# Side-chain swaps in a minibinder for a phage XkdN-like protein

The target was a phage XkdN-like protein from Lactobacillaceae.

Target sequence: MAQVNISDFLAQNVSNEPVTEEVRFKRFKSPFIIKEITNDESDQLTKQATVRHIDKRTRQVVEQTDATKYAELLVVASVVQPNLNSAELQKSYGTMGKPVETLKKMLKFSELNELTQRVTDLVGVNNNLDEDVDTVKK

Starting binder sequence: SKLEERIEELKRIEAEFDPEDKDVLENLREVIDGAEEYAAEVEDPDSLEVQYTTNMLSLAAFFFARELRKRRRERRANQ

Every structure, and every gain, loss or tie described here, was computed rather than measured.

## 1. L25R + A65K

With L25R + A65K, predicted affinity rose above that of the starting design. Binder position 25, on helix 2, had no lasting target contact as either residue. On helix 3, A65 had grazed target L129, whereas K65 reached lightly toward target N127, N128 and E131. A positive charge may have suited that acidic stretch, but neither swap was tested alone. Both were carried into the reference, the best design so far and the basis for each next variant.

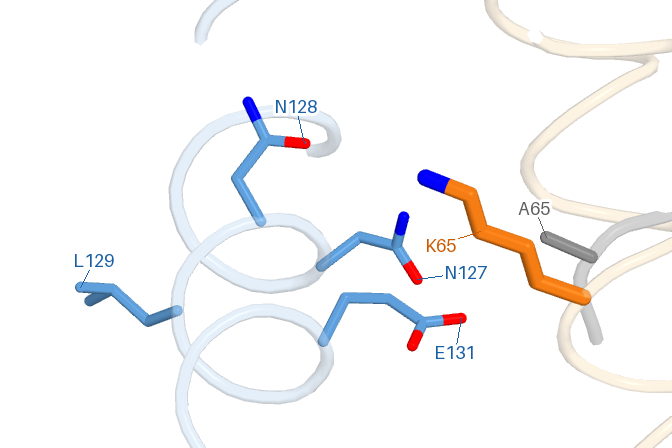
A65K beside target N127, N128, L129 and E131, with the old side chain gray, the new one orange and target residues blue. The close-ups each come from a single predicted structure, whose polar contacts are dashed; the discussion ignores those that don't recur across predictions.

## 2. F62Y

F62Y left predicted affinity essentially unchanged. The ring, on binder helix 3, stayed against target L74 while trading target V123 and N127 for Y70 and V125. This largely nonpolar patch apparently accepted a hydroxyl without rewarding it, and the reference kept F62.

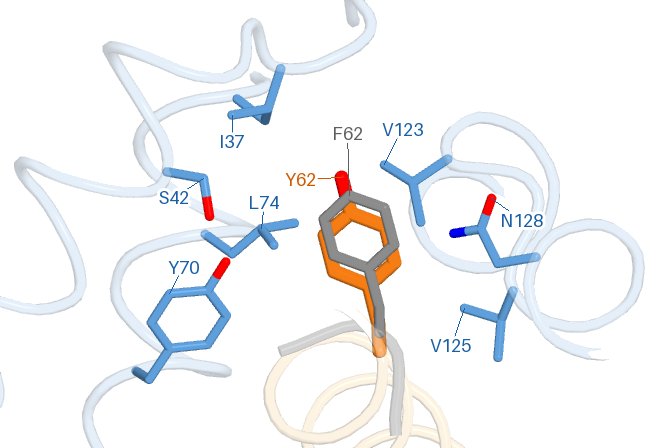
F62Y among target residues including Y70, L74, V123 and V125.

## 3. Y52M + F64L

The modelled interaction became much weaker with Y52M + F64L, both on helix 3. M52 retained the tyrosine's contacts with target F109, L112, N113 and T116, but L64 only skimmed target A67, where phenylalanine had rested. The binder also moved, and its F62 left target L74. Losing either aromatic face could have loosened the fit, and neither swap was kept.

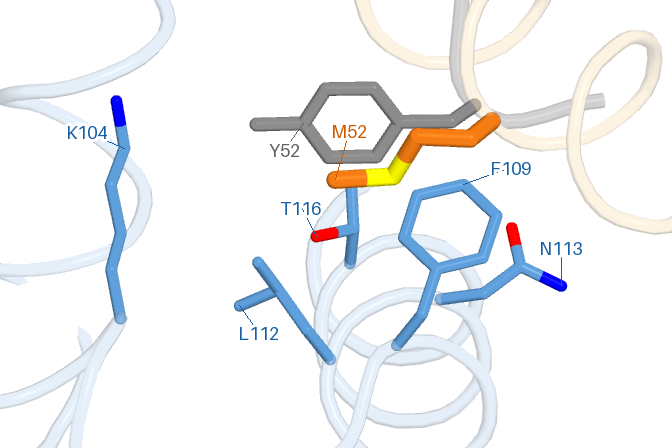
Y52M beside target F109, L112, N113 and T116.

## 4. E30H + S58D

Predicted affinity fell sharply with E30H + S58D. On helix 2, histidine gave up the hydrogen bond from binder E30 to target Q64. On helix 3, D58 pressed against target T120, which serine had only brushed. The missing bond, the cost of stripping water from a carboxylate, or both may have been responsible.

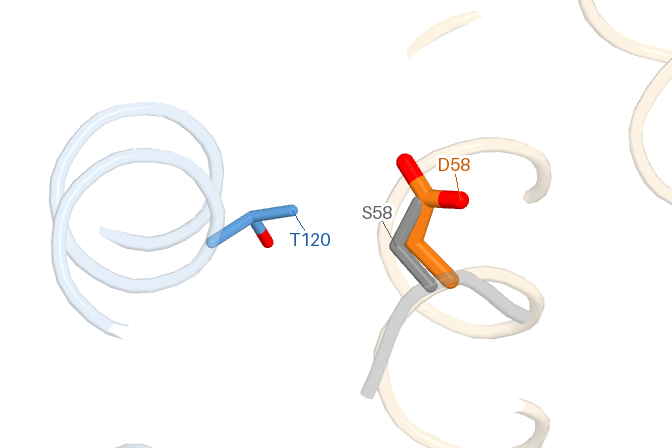
S58D next to target T120.

## 5. F63Y + F64H

F63Y + F64H made the modelled interaction far weaker. Binder Y63 lay against target T46, T65 and Y70 just as phenylalanine had, while H64 made only faint contact with target A67. The salt bridge from binder K70 to target D43 also disappeared. Both rings had become more polar, plausibly a poor match for methyl groups and an aromatic neighbour, though their separate effects were unresolved.

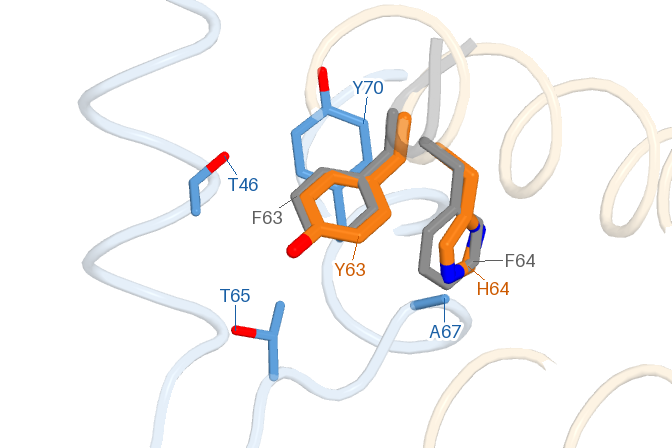
F63Y + F64H with target T46, T65, A67 and Y70.

## 6. N27Y + K65Y

A large fall in predicted affinity followed N27Y + K65Y. Binder N27, on helix 2, had hydrogen-bonded to the backbone of target T65, and tyrosine bonded to the backbone of target A67 instead. Binder Y65 settled against target L129 and D132, hydrogen-bonding to the latter, while binder K70 lost its salt bridge. The new contacts apparently did not make up for those displaced.

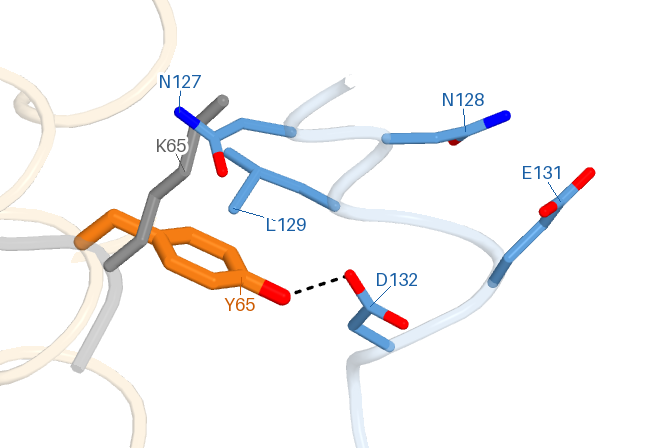
K65Y near target N127, N128, L129, E131 and D132.

## 7. L48D + K65A

For L48D + K65A, predicted affinity fell. Binder L48, near the start of helix 3, had covered target F109, S110 and N113, but aspartate met only F109, an unpromising partner for a negative charge. Restoring A65 exchanged lysine's light polar contacts for a glancing one with target L129. Either swap could have contributed, despite a new hydrogen bond from binder Q51 to target Q117.

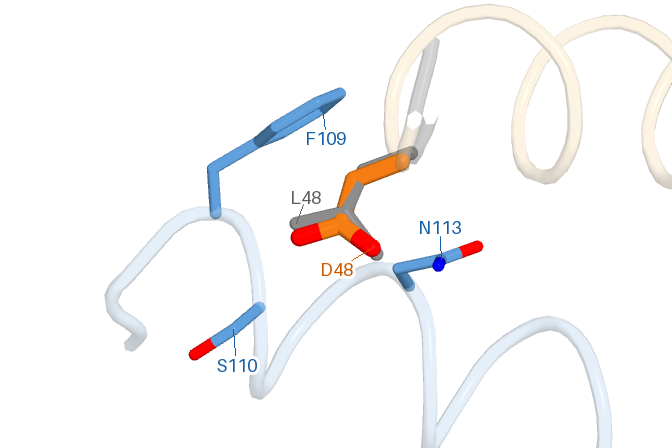
L48D facing target F109, S110 and N113.

## 8. L59I

L59I weakened the modelled interaction. In the middle of binder helix 3, leucine had fitted against target A71, L74 and T120. Isoleucine kept the first two but exchanged T120 for target Y70, and the binder sat differently, with its F62 leaving target V123 for V125. Since the two side chains are isomers, shape probably mattered here as well as hydrophobicity.

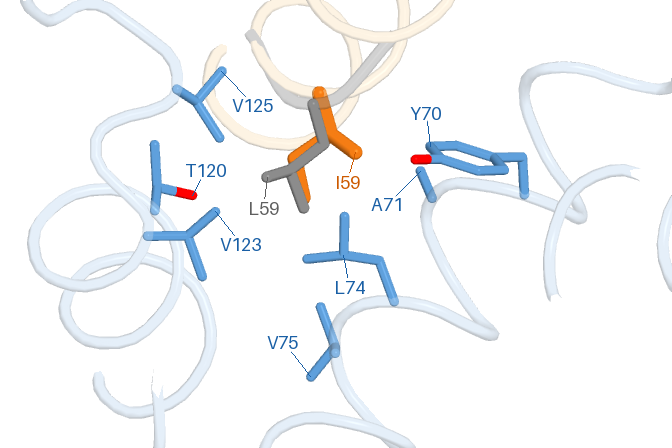
L59I among target residues including Y70, A71, L74 and T120.

## 9. F64I + R69S

With F64I + R69S, predicted affinity dropped steeply. Binder I64 still leaned on target A67, while S69, further along helix 3, lost arginine's marginal contact with target N127. Binder F63 and A60 gained contact with target A67, and binder R66 lay less closely against target N39 and S42. Isoleucine may have been a poor substitute for a flat ring, but the paired swap left that uncertain.

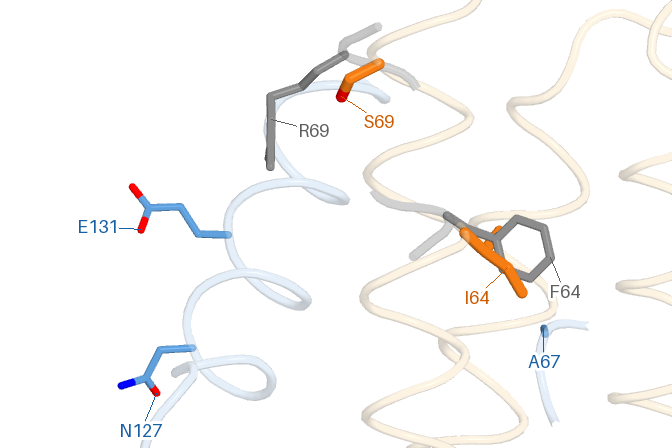
F64I + R69S with target A67, N127 and E131.

## 10. L48V + L59Y

The modelled interaction was far weaker for L48V + L59Y. No reliable binding arrangement emerged, so new contacts could not be assigned. Valine might have been too short to replace binder L48 against target F109, or tyrosine too bulky for the space binder L59 had filled between target A71, L74 and T120.

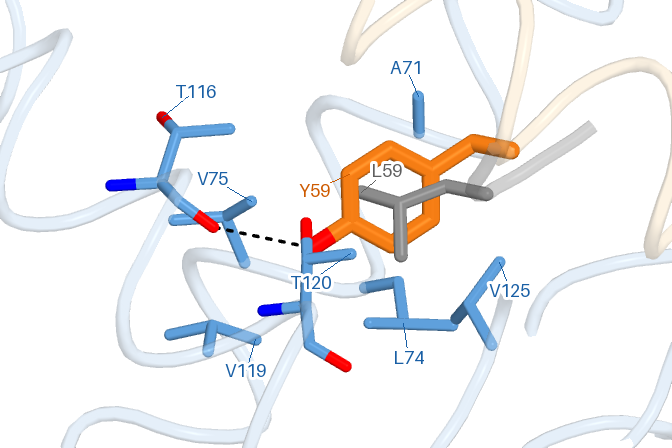
L59Y with target residues including A71, L74 and T120.

## 11. N27L

N27L brought a large fall in predicted affinity. Leucine lay against target T65 but could not make asparagine's hydrogen bond to its backbone. Together with the N27Y variant, this suggested that the site on the target's strand preferred a compact, well-placed polar group to extra bulk.

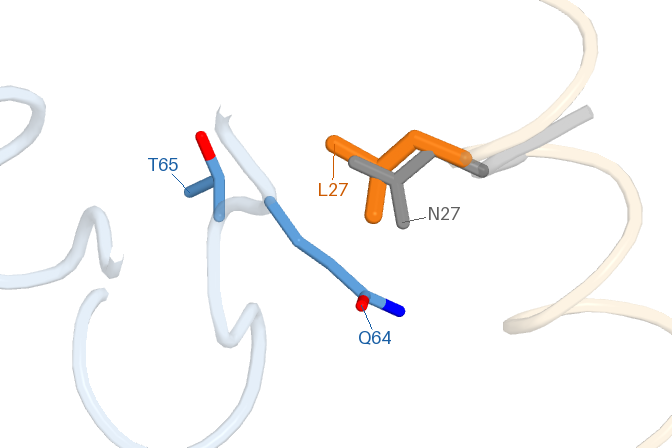
N27L alongside target Q64 and T65.

## 12. F63L + K65H

The modelled interaction held about steady with F63L + K65H. Binder L63 preserved the contacts with target T46, T65 and Y70 and added A67, while H65 just reached target N127. An aromatic ring thus seemed dispensable at position 63. Binder K70 again lost its salt bridge, suggesting that this loss alone did not explain earlier falls. The reference stayed as it was.

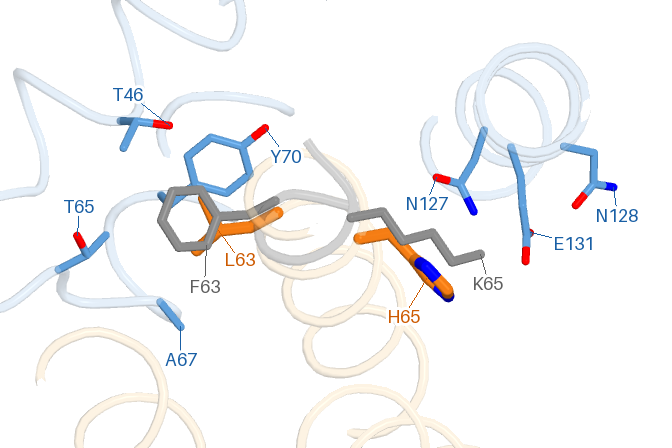
F63L + K65H with target T46, T65, A67, Y70, N127, N128 and E131.

## 13. E67L

Predicted affinity fell a long way with E67L. The binder's glutamate, on helix 3, had only grazed target T46, and leucine made no persistent contact. The bridge from binder K70 to target D43 was absent, as it had been in the neutral variant 12. The contacts did not account for so large an effect.

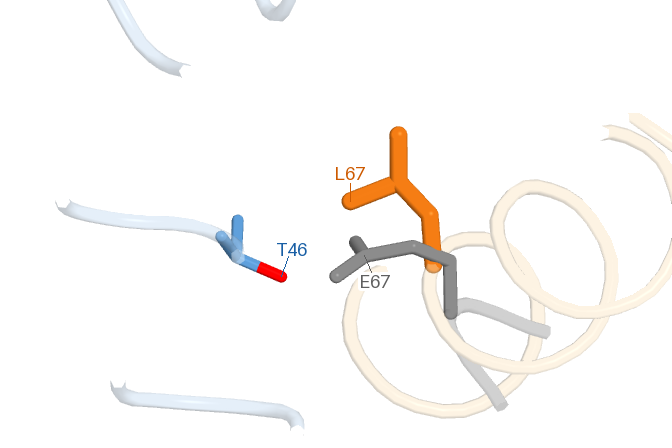
E67L near target T46.

## 14. V31I

V31I lowered predicted affinity. On binder helix 2, both side chains sat at the fringe of target A67, and binder F62 gained a contact with target V125. Nothing in these contacts explained the decline.

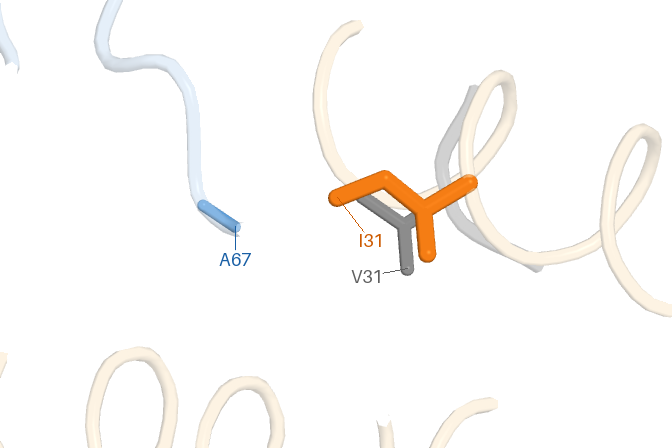
V31I near target A67.

## 15. F64D

Under F64D, the modelled interaction grew much weaker. Aspartate abandoned target A67, and binder K70 lost its bridge to target D43. This was the only isolated swap at position 64, and it agreed with the large falls in the paired variants carrying leucine, histidine or isoleucine there. A broad nonpolar ring appeared to be the best cover for the alanine's methyl group.

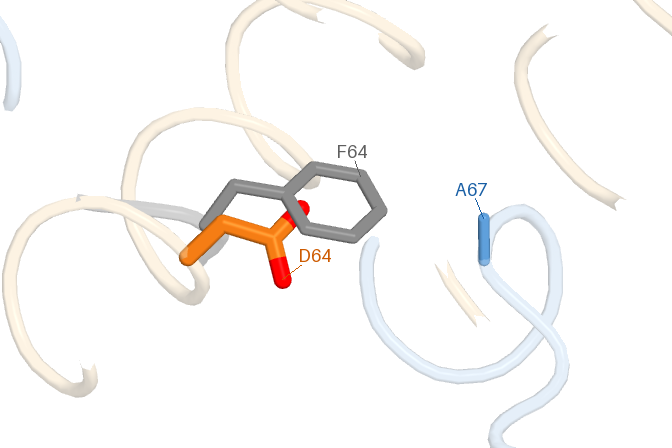
F64D opposite target A67.

## 16. R66H

R66H made no appreciable difference to predicted affinity. Arginine, on binder helix 3, had hydrogen-bonded to target N39 and S42 and formed a salt bridge with target D43. Histidine stayed against N39 and S42 and hydrogen-bonded to D43, which apparently served this polar patch about as well. The reference retained R66.

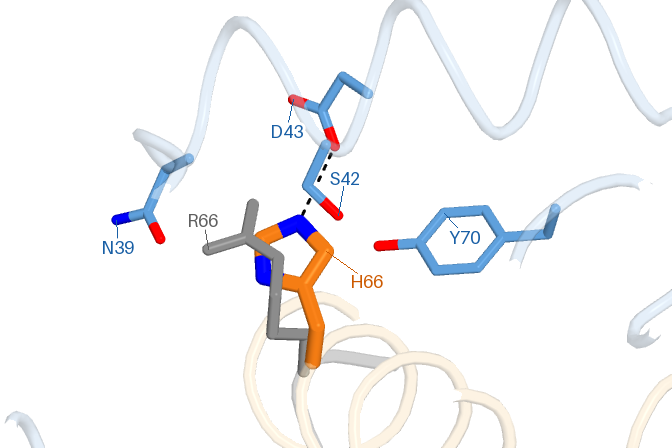
R66H with target N39, S42, D43 and Y70.

## 17. A60I

With A60I, the modelled interaction got stronger. Alanine, on binder helix 3, had scarcely reached target A67, whereas isoleucine nestled against both A67 and T68. The larger nonpolar side chain probably filled spare room over their methyl groups. Binder L48 lost contact with target N113, as in many weaker variants, so that contact seemed a poor guide to outcome. A60I joined the reference.

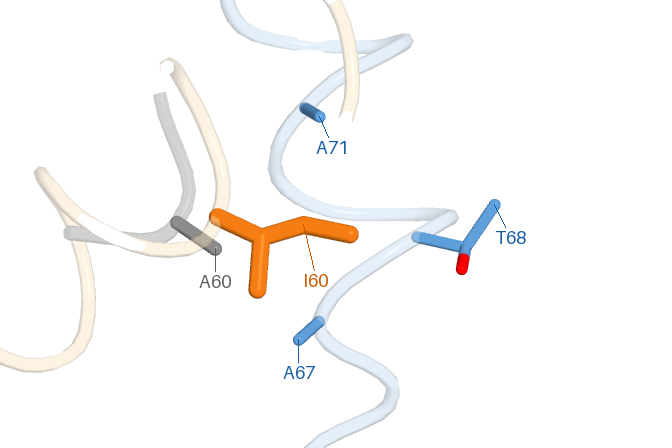
A60I beside target A67, T68 and A71.

## The resulting design

The best design carried L25R + A60I + A65K. Its predicted affinity was far above that of the start, and its interface was modelled with confidence.

Final binder sequence: SKLEERIEELKRIEAEFDPEDKDVRENLREVIDGAEEYAAEVEDPDSLEVQYTTNMLSLIAFFFKRELRKRRRERRANQ

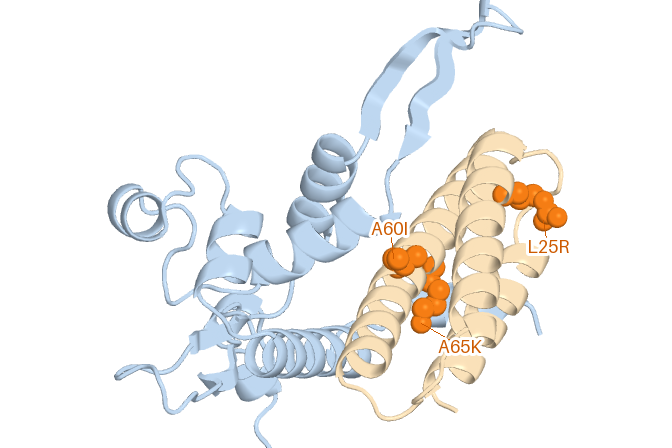
The whole final complex, with the target pale blue, the binder pale orange and side chains that differ from the start as orange spheres.

## What the predictions favored

Binder helix 3 carried most of the interface. At its centre, the predictions favored closely fitted nonpolar side chains: leucine at 59 against target A71, L74 and T120, isoleucine at 60 over target A67 and T68, and phenylalanine at 64 on target A67. Position 62 accepted phenylalanine or tyrosine, and 63 tolerated leucine in a paired swap. Binder L48 and Y52 covered the region around target F109, though neither was varied alone. Binder Q51, N55 and M56 also made contacts but went untested.

Around this core, the predictions favored polar partners: asparagine at binder position 27 for the backbone of target T65, and arginine or histidine at 66 near target D43. Binder R25 and K65 earned support only as a pair.

The predictions argued against replacing binder N27 with a bulky or nonpolar residue, altering the shape of L59 or removing the ring of F64. Every variant that put aspartate against the target, at binder position 48, 58 or 64, also had lower predicted affinity, although only the last was isolated. Added hydrophobicity helped at binder position 60, where it made new contact, but was disfavored at 31 and 67, where it made none.